Side-chain replacements in an antibody Fv against a transposase helix-turn-helix protein

The target is a transposase helix-turn-helix domain-containing protein from Cyanophyceae, possibly a single domain of it: MKSYTWAYIQKYSKQTKRLLGIDYQQLKQLIALGKLLNQNNKEKIEKTKTRINQSGSGNHPKLSEEEQIILMLIYLRHNVSFQFLGLVFQVSESTAHNIFTYLAKTF

The starting binder is an antibody Fv with a heavy chain (HC) and a light chain (LC), each numbered sequentially: VH: QVQLVQSGAEVKKPGASVKVSCKASGYTFGLYLFHWVRQAPGQGLEWMGYILFQLGTTKYNEKFKGKATMTSDTSASTAYMELSSLRSDDTAVYYCARRDISENELDYWGQGTTVTVSS VL: DIVMTQSPSTLSASVGDRVTITCKASQSISNYLAWYQQKPGKAPKLLISDASTLASGVPSRFSGSGSGTEFTLTISSLQPDDFATYFCQQGYTQRLTFGQGTKLEIK

Modelled complex:
């Protein structure tokens, strides 16, 4: 099952501030910043590691970058558990926690 | 409302450096990339790189690594580009241009700074 | 790098003509295509973003279309102020690239 959170926000963009605590333009900029920072992380890893280590499949994210950021914002705005976020985003509780931890360190 | 004002024309000898400034006014809130684009006489537009104004993160076109150094001063609302070890083929107009980080286009451009390198 | 190829390189036309300039990308860039107008001695000016969105203050005789790899800029009835050089630019990647330009000259 695929998460609908990003699609819902895009369709009802005027509700973004109520749902996530920032408005839609701010969300788009935060997503773009996250993508830029994540790309820089990938390039840094690529330059410092062998090609063999890069090609693994085990840690690939199950959520899009947009959905990961929405997960973080829902946690911060609504202070729900990572188990609840796992339910909503169809990932494990530990995956939800790891997404939040990664983004908090990256931003 | 947004305006980018660049420093004035420069005439330099080979081997010198030049630092071009780009002062932004008429803010909106948010995160912006300041791109540097050069145009040699009679030529097209060539992307040199960007700086993420608020954070100082840069990305360079490989052709200009070691030639160009991009910096920002948030307190002065100014982006800078320094060109080192100037050669005659560095003669060009250098533009700064702004991109909202969430968009794909350069919505505002500075007036350009002509750098002439001649012996 | 994504190569942007414009055609024609030079276009001669008369006031009142309908003109079309094309821009081809070496790979799909979705609709992340901008058009700029540049007059001699002046900075480029944004005309169109996202392939078809007219920038504020740009006359409605300008229009853009296309997606993927092929894009067009159309001027429906050429005015004296429209004789200039036109550039396309892809924004699909963080490394922006420009077409080589199309010089629109008076016939």
């Amino acid at each position: 099952m695929k998460s609908y959170t990003w699609a819902y926000i895009q369709k009802y963009s005027k509700q973004t501030k109520r749902l996530l605590g920032i408005d839609y333009q701010q969300l788009k900029q935060l997503i773009a910043l996250g993508k830029l920072l994540n790309q820089n992380n990938k390039e840094k890893i690529e330059k410092t590691k062998t090609r063999i280590n890069q090609s693994g499949s085990g840690n690939h994210p199950k959520l899009s970058e947009e959905e990961q950021i929405i997960l973080m914002l829902i946690y911060l705005r609504h202070n729900v558990s990572f188990q609840f976020l796992g339910l909503v985003f169809q990932v494990s509780e530990s995956t939800a926690h790891n997404i939040f931890t990664y983004l908090a360190k990256t931003f | 409302q947004v305006q980018l004002v660049q420093s004035g024309a420069e005439v330099k000898k080979p081997g010198a450096s030049v630092k071009v400034s780009c002062k932004a006014s008429g803010y909106t809130f948010g995160l912006y990339l300041f791109h540097w684009v050069r145009q040699a006489p009679g030529q097209g537009l060539e992307w040199m790189g960007y700086i993420l104004f608020q954070l100082g993160t840069t990305k360079y076109n490989e052709k200009f690594k070691g030639k160009a150094t991009m910096t920002s001063d948030t307190s002065a609302s100014t982006a800078y580009m320094e060109l080192s070890s100037l050669r005659s083929d560095d003669t060009a107009v250098y533009y700064c241009a702004r991109r909202d980080i969430s968009e794909n286009e350069l919505d505002y451009w500075g007036q350009g700074t002509t750098v002439t390198v001649s012996s | 790098d994504i190569v942007m190829t414009q055609s024609p390189s030079t276009l001669s036309a008369s006031v009142g003509d309908r003109v079309t300039i094309t821009c081809k990308a070496s790979q799909s860039i979705s609709n992340y295509l901008a058009w700029y107008q540049q007059k001699p001695g002046k900075a480029p000016k944004l005309l169109i973003s996202d392939a078809s969105t007219l920038a504020s203050g740009v006359p409605s005789r300008f229009s853009g279309s296309g997606s993927g790899t092929e894009f067009t800029l159309t001027i429906s009835s050429l005015q004296p102020d429209d004789f200039a050089t036109y550039f396309c630019q892809q924004g699909y990647t963080q490394r922006l690239t420009f077409g080589q330009g199309t010089k629109l000259e008076i016939k």

The site is mostly helical. Target Ala32, Leu33, Leu36 and Leu37 form a nonpolar patch, flanked by Gln25, Lys28 and Gln29 at one end and Gln39 and Asn40 at the other, with Thr106 and Phe107 nearby. At the outset, CDR-H3 lies against the stretch from Gln25 to Leu33, CDR-H1 meets Gln29 and Leu33, and CDR-H2 touches Leu36 and forms a salt bridge to Glu43. All structures and binding outcomes here are computed predictions, not measurements.

The first step is HC Gly30→Ile + Tyr50→Phe + Ser102→Asn, and its predicted effect is strongly negative. Beforehand, HC Gly30 grazes target Gln29, HC Tyr50 rests on target Leu36, and HC Ser102 hydrogen-bonds to target Gln25 while lying against Lys28 and Gln29. The variant cannot be placed reliably, and no single replacement can be blamed.

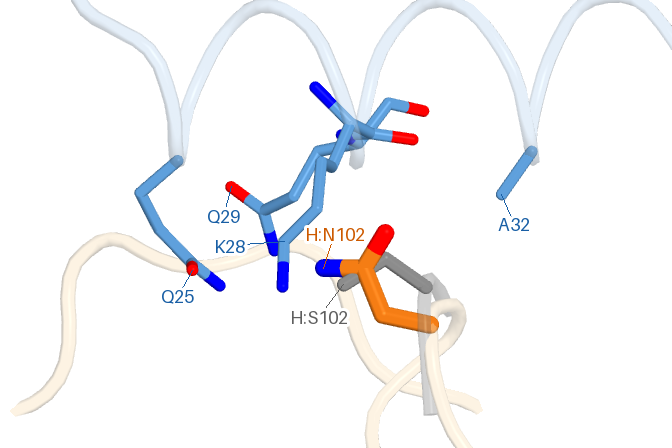
HC Ser102→Asn, with the old side chain gray, the new one orange, and target Gln25, Lys28, Gln29 and Ala32 blue. In every panel, a dashed line is a polar contact in that particular model; a bond that most other predictions lack is treated as absent in the text.

HC Asp100→Asn also has a strongly negative predicted effect relative to the start. This CDR-H3 aspartate hydrogen-bonds to target Gln25 and Gln29. Asparagine keeps the size but loses the charge and trades an acceptor for a donor, which may weaken those bonds, though no dependable pose shows this.

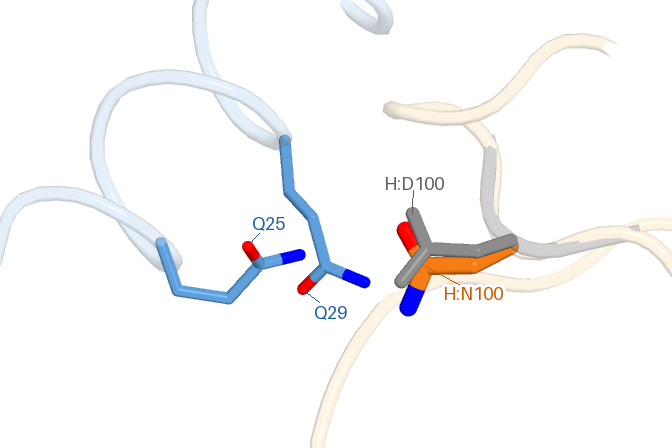
HC Asp100→Asn laid onto the earlier pose, with target Gln25 and Gln29.

For HC Thr57→Leu, the predicted effect is large and negative. The threonine, in CDR-H2, only brushes target Leu36 and Asn40. Leucine offers more nonpolar surface, but the variant's placement is uncertain and contacts do not explain the loss.

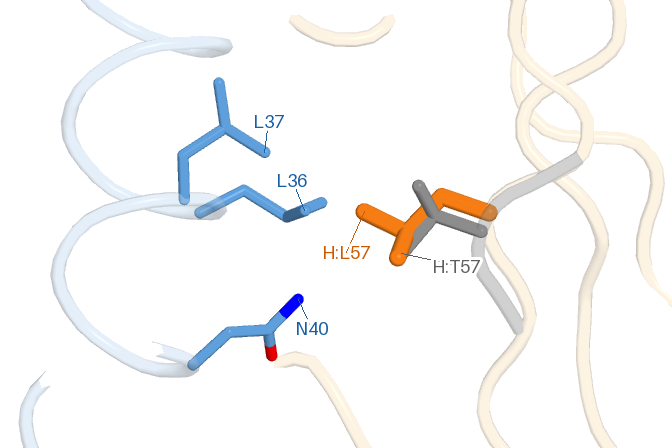
HC Thr57→Leu beside target Leu36, Leu37 and Asn40.

HC Asp100→Glu comes out strongly negative in the prediction. The charge survives, but an extra methylene may push the carboxylate out of register with target Gln25 and Gln29. There is no trustworthy pose to confirm it.

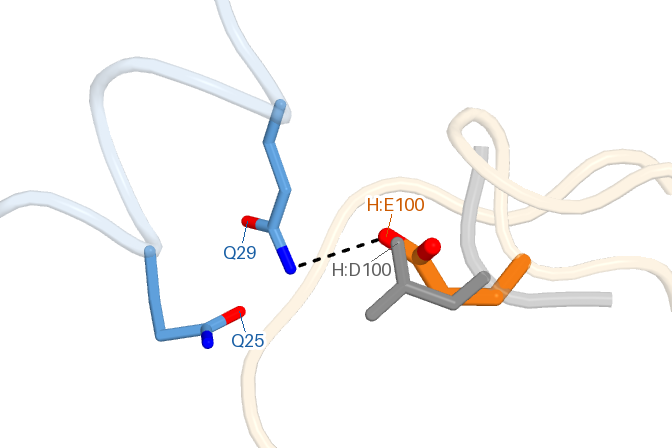
HC Asp100→Glu with target Gln25 and Gln29.

With HC Ser102→Leu, the predicted effect is sharply negative. Leucine lacks the hydroxyl that serine can offer target Gln25, and its bulk may crowd Lys28 and Gln29. The complex is too uncertain to separate these possibilities.

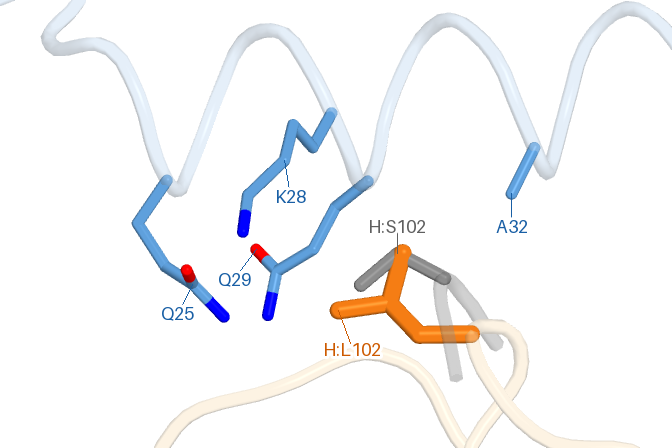
HC Ser102→Leu with target Gln25, Lys28, Gln29 and Ala32.

HC Leu31→Ile + Thr57→Glu + Ile101→Leu has a negative predicted effect. In the starting design, HC Leu31 leans on target Leu33 and makes a backbone hydrogen bond to Gln29, while HC Ile101 covers target Gln29, Ala32 and Leu33. Altered branching could spoil either fit, and a new charge near target Leu36 could be costly, but no reliable pose emerges.

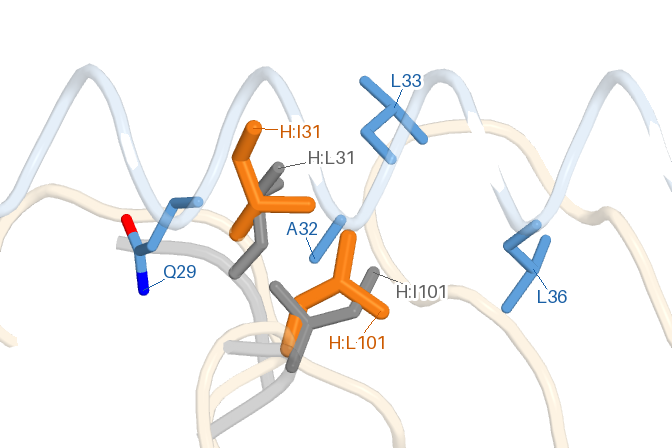
HC Ile101→Leu + Leu31→Ile with target Gln29, Ala32, Leu33 and Leu36.

The predicted effect of HC Gly30→Ala is negative too, so the starting design remains the running best. Glycine hardly reaches target Gln29, and the variant has no well-defined placement. CDR-H1 may need glycine's backbone freedom here.

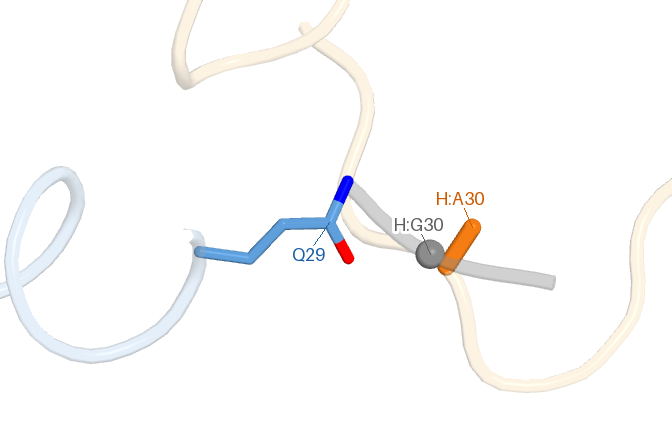
HC Gly30→Ala near target Gln29.

HC Leu31→Phe + Leu55→Tyr + Glu103→Asp has a strongly positive predicted effect and becomes the running best. HC Phe31 keeps the backbone bond to target Gln29 and the contact with Leu33. Where HC Leu55 merely skimmed target Leu33, tyrosine lies against both Leu33 and Leu37. Elsewhere, HC Leu33 settles onto target Leu36, and HC Thr57 onto target Asn40. The shorter HC Asp103 gives up a salt bridge to target Lys28, and HC Asp100 loses its bond to target Gln25. Broader coverage of the leucine patch plausibly outweighs these polar losses, although the credit cannot be divided among the replacements.

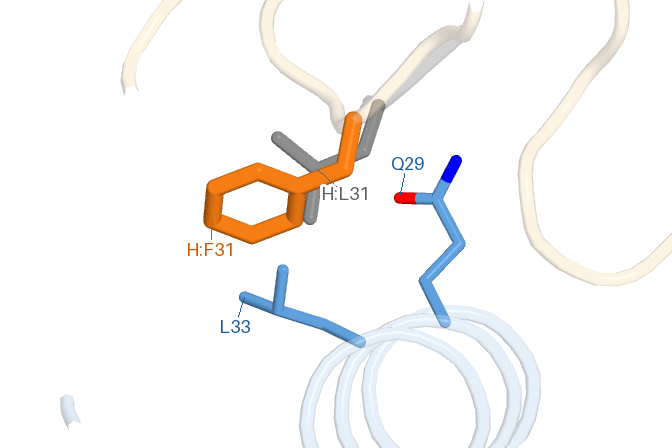
HC Leu31→Phe with target Gln29 and Leu33.

HC Thr57→Leu is tried on this new background, where its predicted effect is positive, and it is carried forward. Leucine contacts target Leu36 and Asn40, as threonine does in the preceding design, while HC Leu33 and Tyr50 ease away from target Leu36. The same replacement was strongly unfavorable earlier, which suggests that added nonpolar surface pays only once this position is seated against the helix.

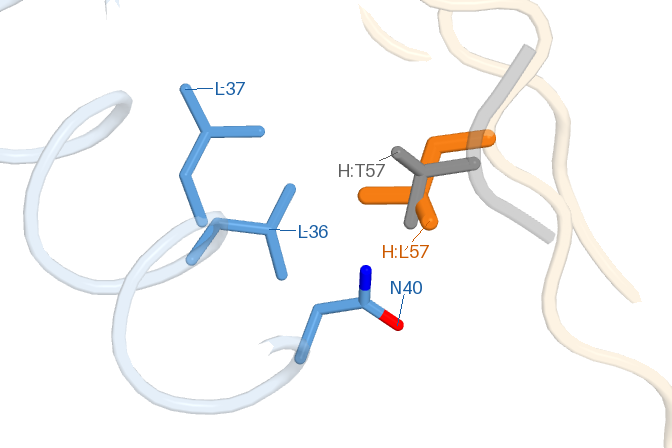
HC Thr57→Leu with target Leu36, Leu37 and Asn40.

For HC Phe53→Leu + HC Asp100→Asn + LC Gln94→Pro, the predicted effect is negative. HC position 53 has no lasting target contact either way, and HC Asn100 retains the bond to target Gln29. In CDR-L3, proline loses the contact that LC Gln94 makes with target Leu36. That loss or the missing charge could be responsible.

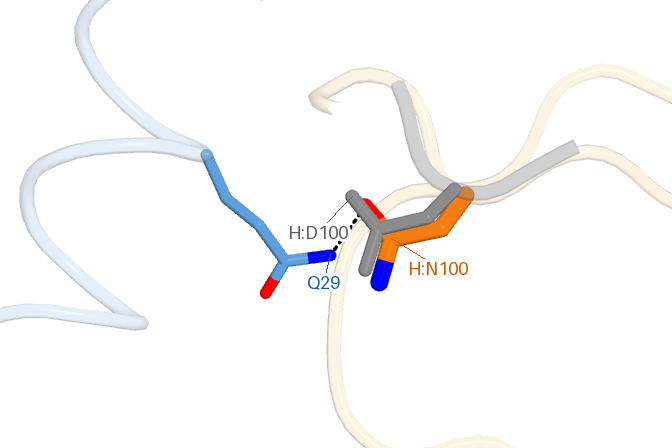
HC Asp100→Asn with target Gln29.

HC Gly30→Asn + HC Asp100→Ser + LC Gln94→Ser gives a large negative predicted effect. Neither new HC residue engages the target, so the bond from HC position 100 to target Gln29 disappears. The binder adopts a different pose, with LC Ser94 hydrogen-bonding to the backbone of target Tyr75 and His78. These new bonds apparently do not compensate.

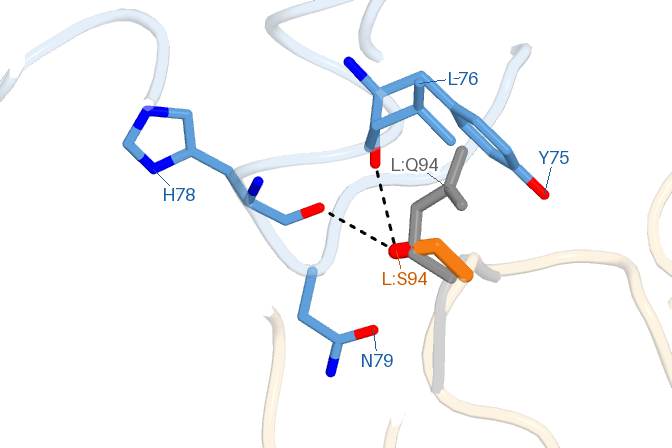
LC Gln94→Ser, with the old binder laid onto the new pose, beside target Tyr75, Leu76, His78 and Asn79.

The prediction for HC Glu105→Lys is strongly negative. Neither side chain touches the target consistently, so contacts offer no explanation. Reversing a charge may disturb the shape or electrostatics of CDR-H3.

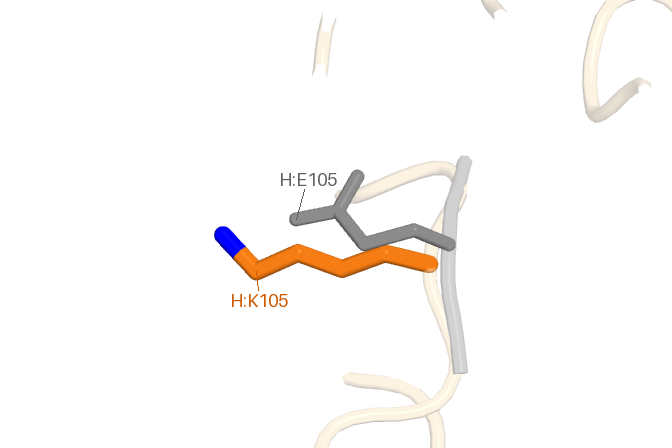
HC Glu105→Lys, with no target residue close enough to draw.

HC Arg99→Gln has a positive predicted effect and joins the running best. This CDR-H3 position also lacks steady target contact before and after. Together with the previous step, it hints that less positive charge suits a loop lying near target Lys28.

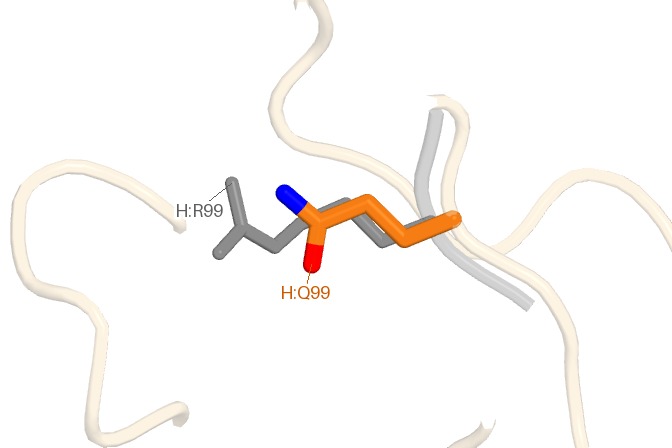
HC Arg99→Gln, with no target residue near enough to show.

With HC Leu52→Gln + Tyr55→Phe + Asp100→Glu, the predicted effect is strongly negative. Yet HC Gln52 sits more firmly on target Leu33 and Leu36, HC Phe55 still covers target Leu33 and Leu37, and HC Glu100 bonds to target Gln25 as well as Gln29. The contacts therefore do not account for the result. Burying an amide among leucines, losing the tyrosine hydroxyl and ordering a longer acid are all possible costs.

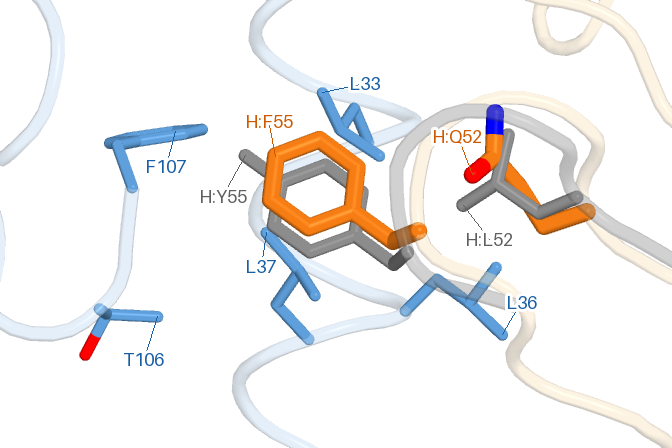
HC Tyr55→Phe + Leu52→Gln with target Leu33, Leu36, Leu37, Thr106 and Phe107.

A large negative predicted effect follows HC Leu33→Tyr + Leu52→Ile + Leu57→Tyr. HC positions 33 and 52 stay at the margin of the interface. HC Tyr57 leaves target Leu36 and scarcely reaches Asn40, while HC Tyr55 slips off target Leu33. The added rings may be too bulky to let CDR-H2 sit closely.

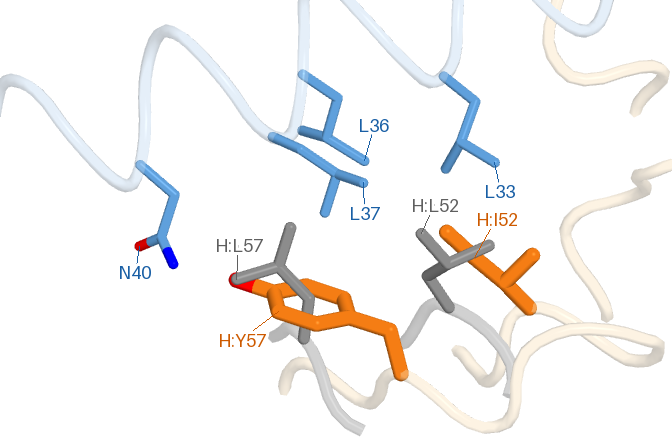
HC Leu57→Tyr + Leu52→Ile with target Leu33, Leu36, Leu37 and Asn40.

HC Gly30→Asn + Tyr32→Asp + Leu57→Phe is likewise strongly negative in its predicted effect. It alters two CDR-H1 residues that graze target Gln29, along with the leucine resting on target Leu36 and Asn40. Without a credible pose, the cause remains open.

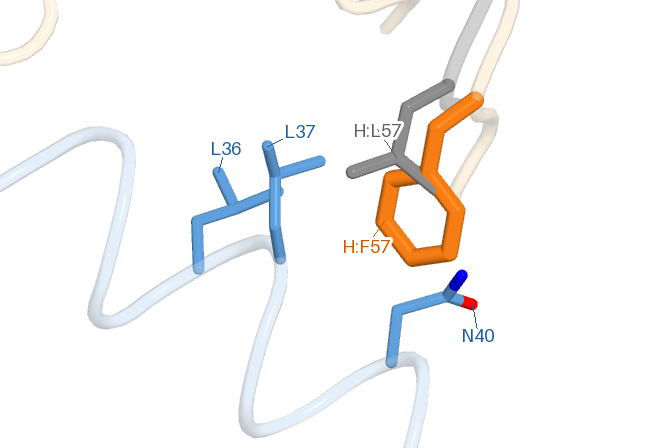
HC Leu57→Phe with target Leu36, Leu37 and Asn40.

The best design overall carries HC Leu31→Phe + Leu55→Tyr + Thr57→Leu + Arg99→Gln + Glu103→Asp. Its predicted effect relative to the start is strongly positive, and its interface is modeled with confidence. Its sequence is: VH: QVQLVQSGAEVKKPGASVKVSCKASGYTFGFYLFHWVRQAPGQGLEWMGYILFQYGLTKYNEKFKGKATMTSDTSASTAYMELSSLRSDDTAVYYCARQDISDNELDYWGQGTTVTVSS VL: DIVMTQSPSTLSASVGDRVTITCKASQSISNYLAWYQQKPGKAPKLLISDASTLASGVPSRFSGSGSGTEFTLTISSLQPDDFATYFCQQGYTQRLTFGQGTKLEIK

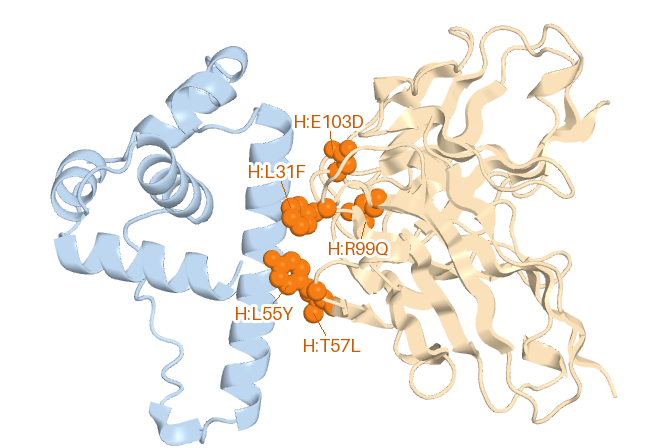
The whole final complex, with the target pale blue, the binder pale orange, and side chains that differ from the start as orange spheres.

Against this target, the predictions favor covering the leucine patch with aromatic and aliphatic side chains. HC Phe31 lies on target Leu33, HC Tyr55 on Leu33 and Leu37, HC Ile101 on Ala32 and Leu33, and HC Leu57, once the surrounding interface supports it, on Leu36 and Asn40. At the polar flanks, they favor the HC Phe31 backbone and the short, acidic HC Asp100 bonding to target Gln29, and the small HC Ser102 beside target Lys28. LC Gln94 adds a hydrogen bond to target Gln39.

The predictions disfavor replacing HC Gly30 or Asp100, enlarging HC Ser102, and placing positive charge at HC positions 99 and 105. Aromatic rings at HC position 57 also fare poorly, though they appear only alongside other replacements.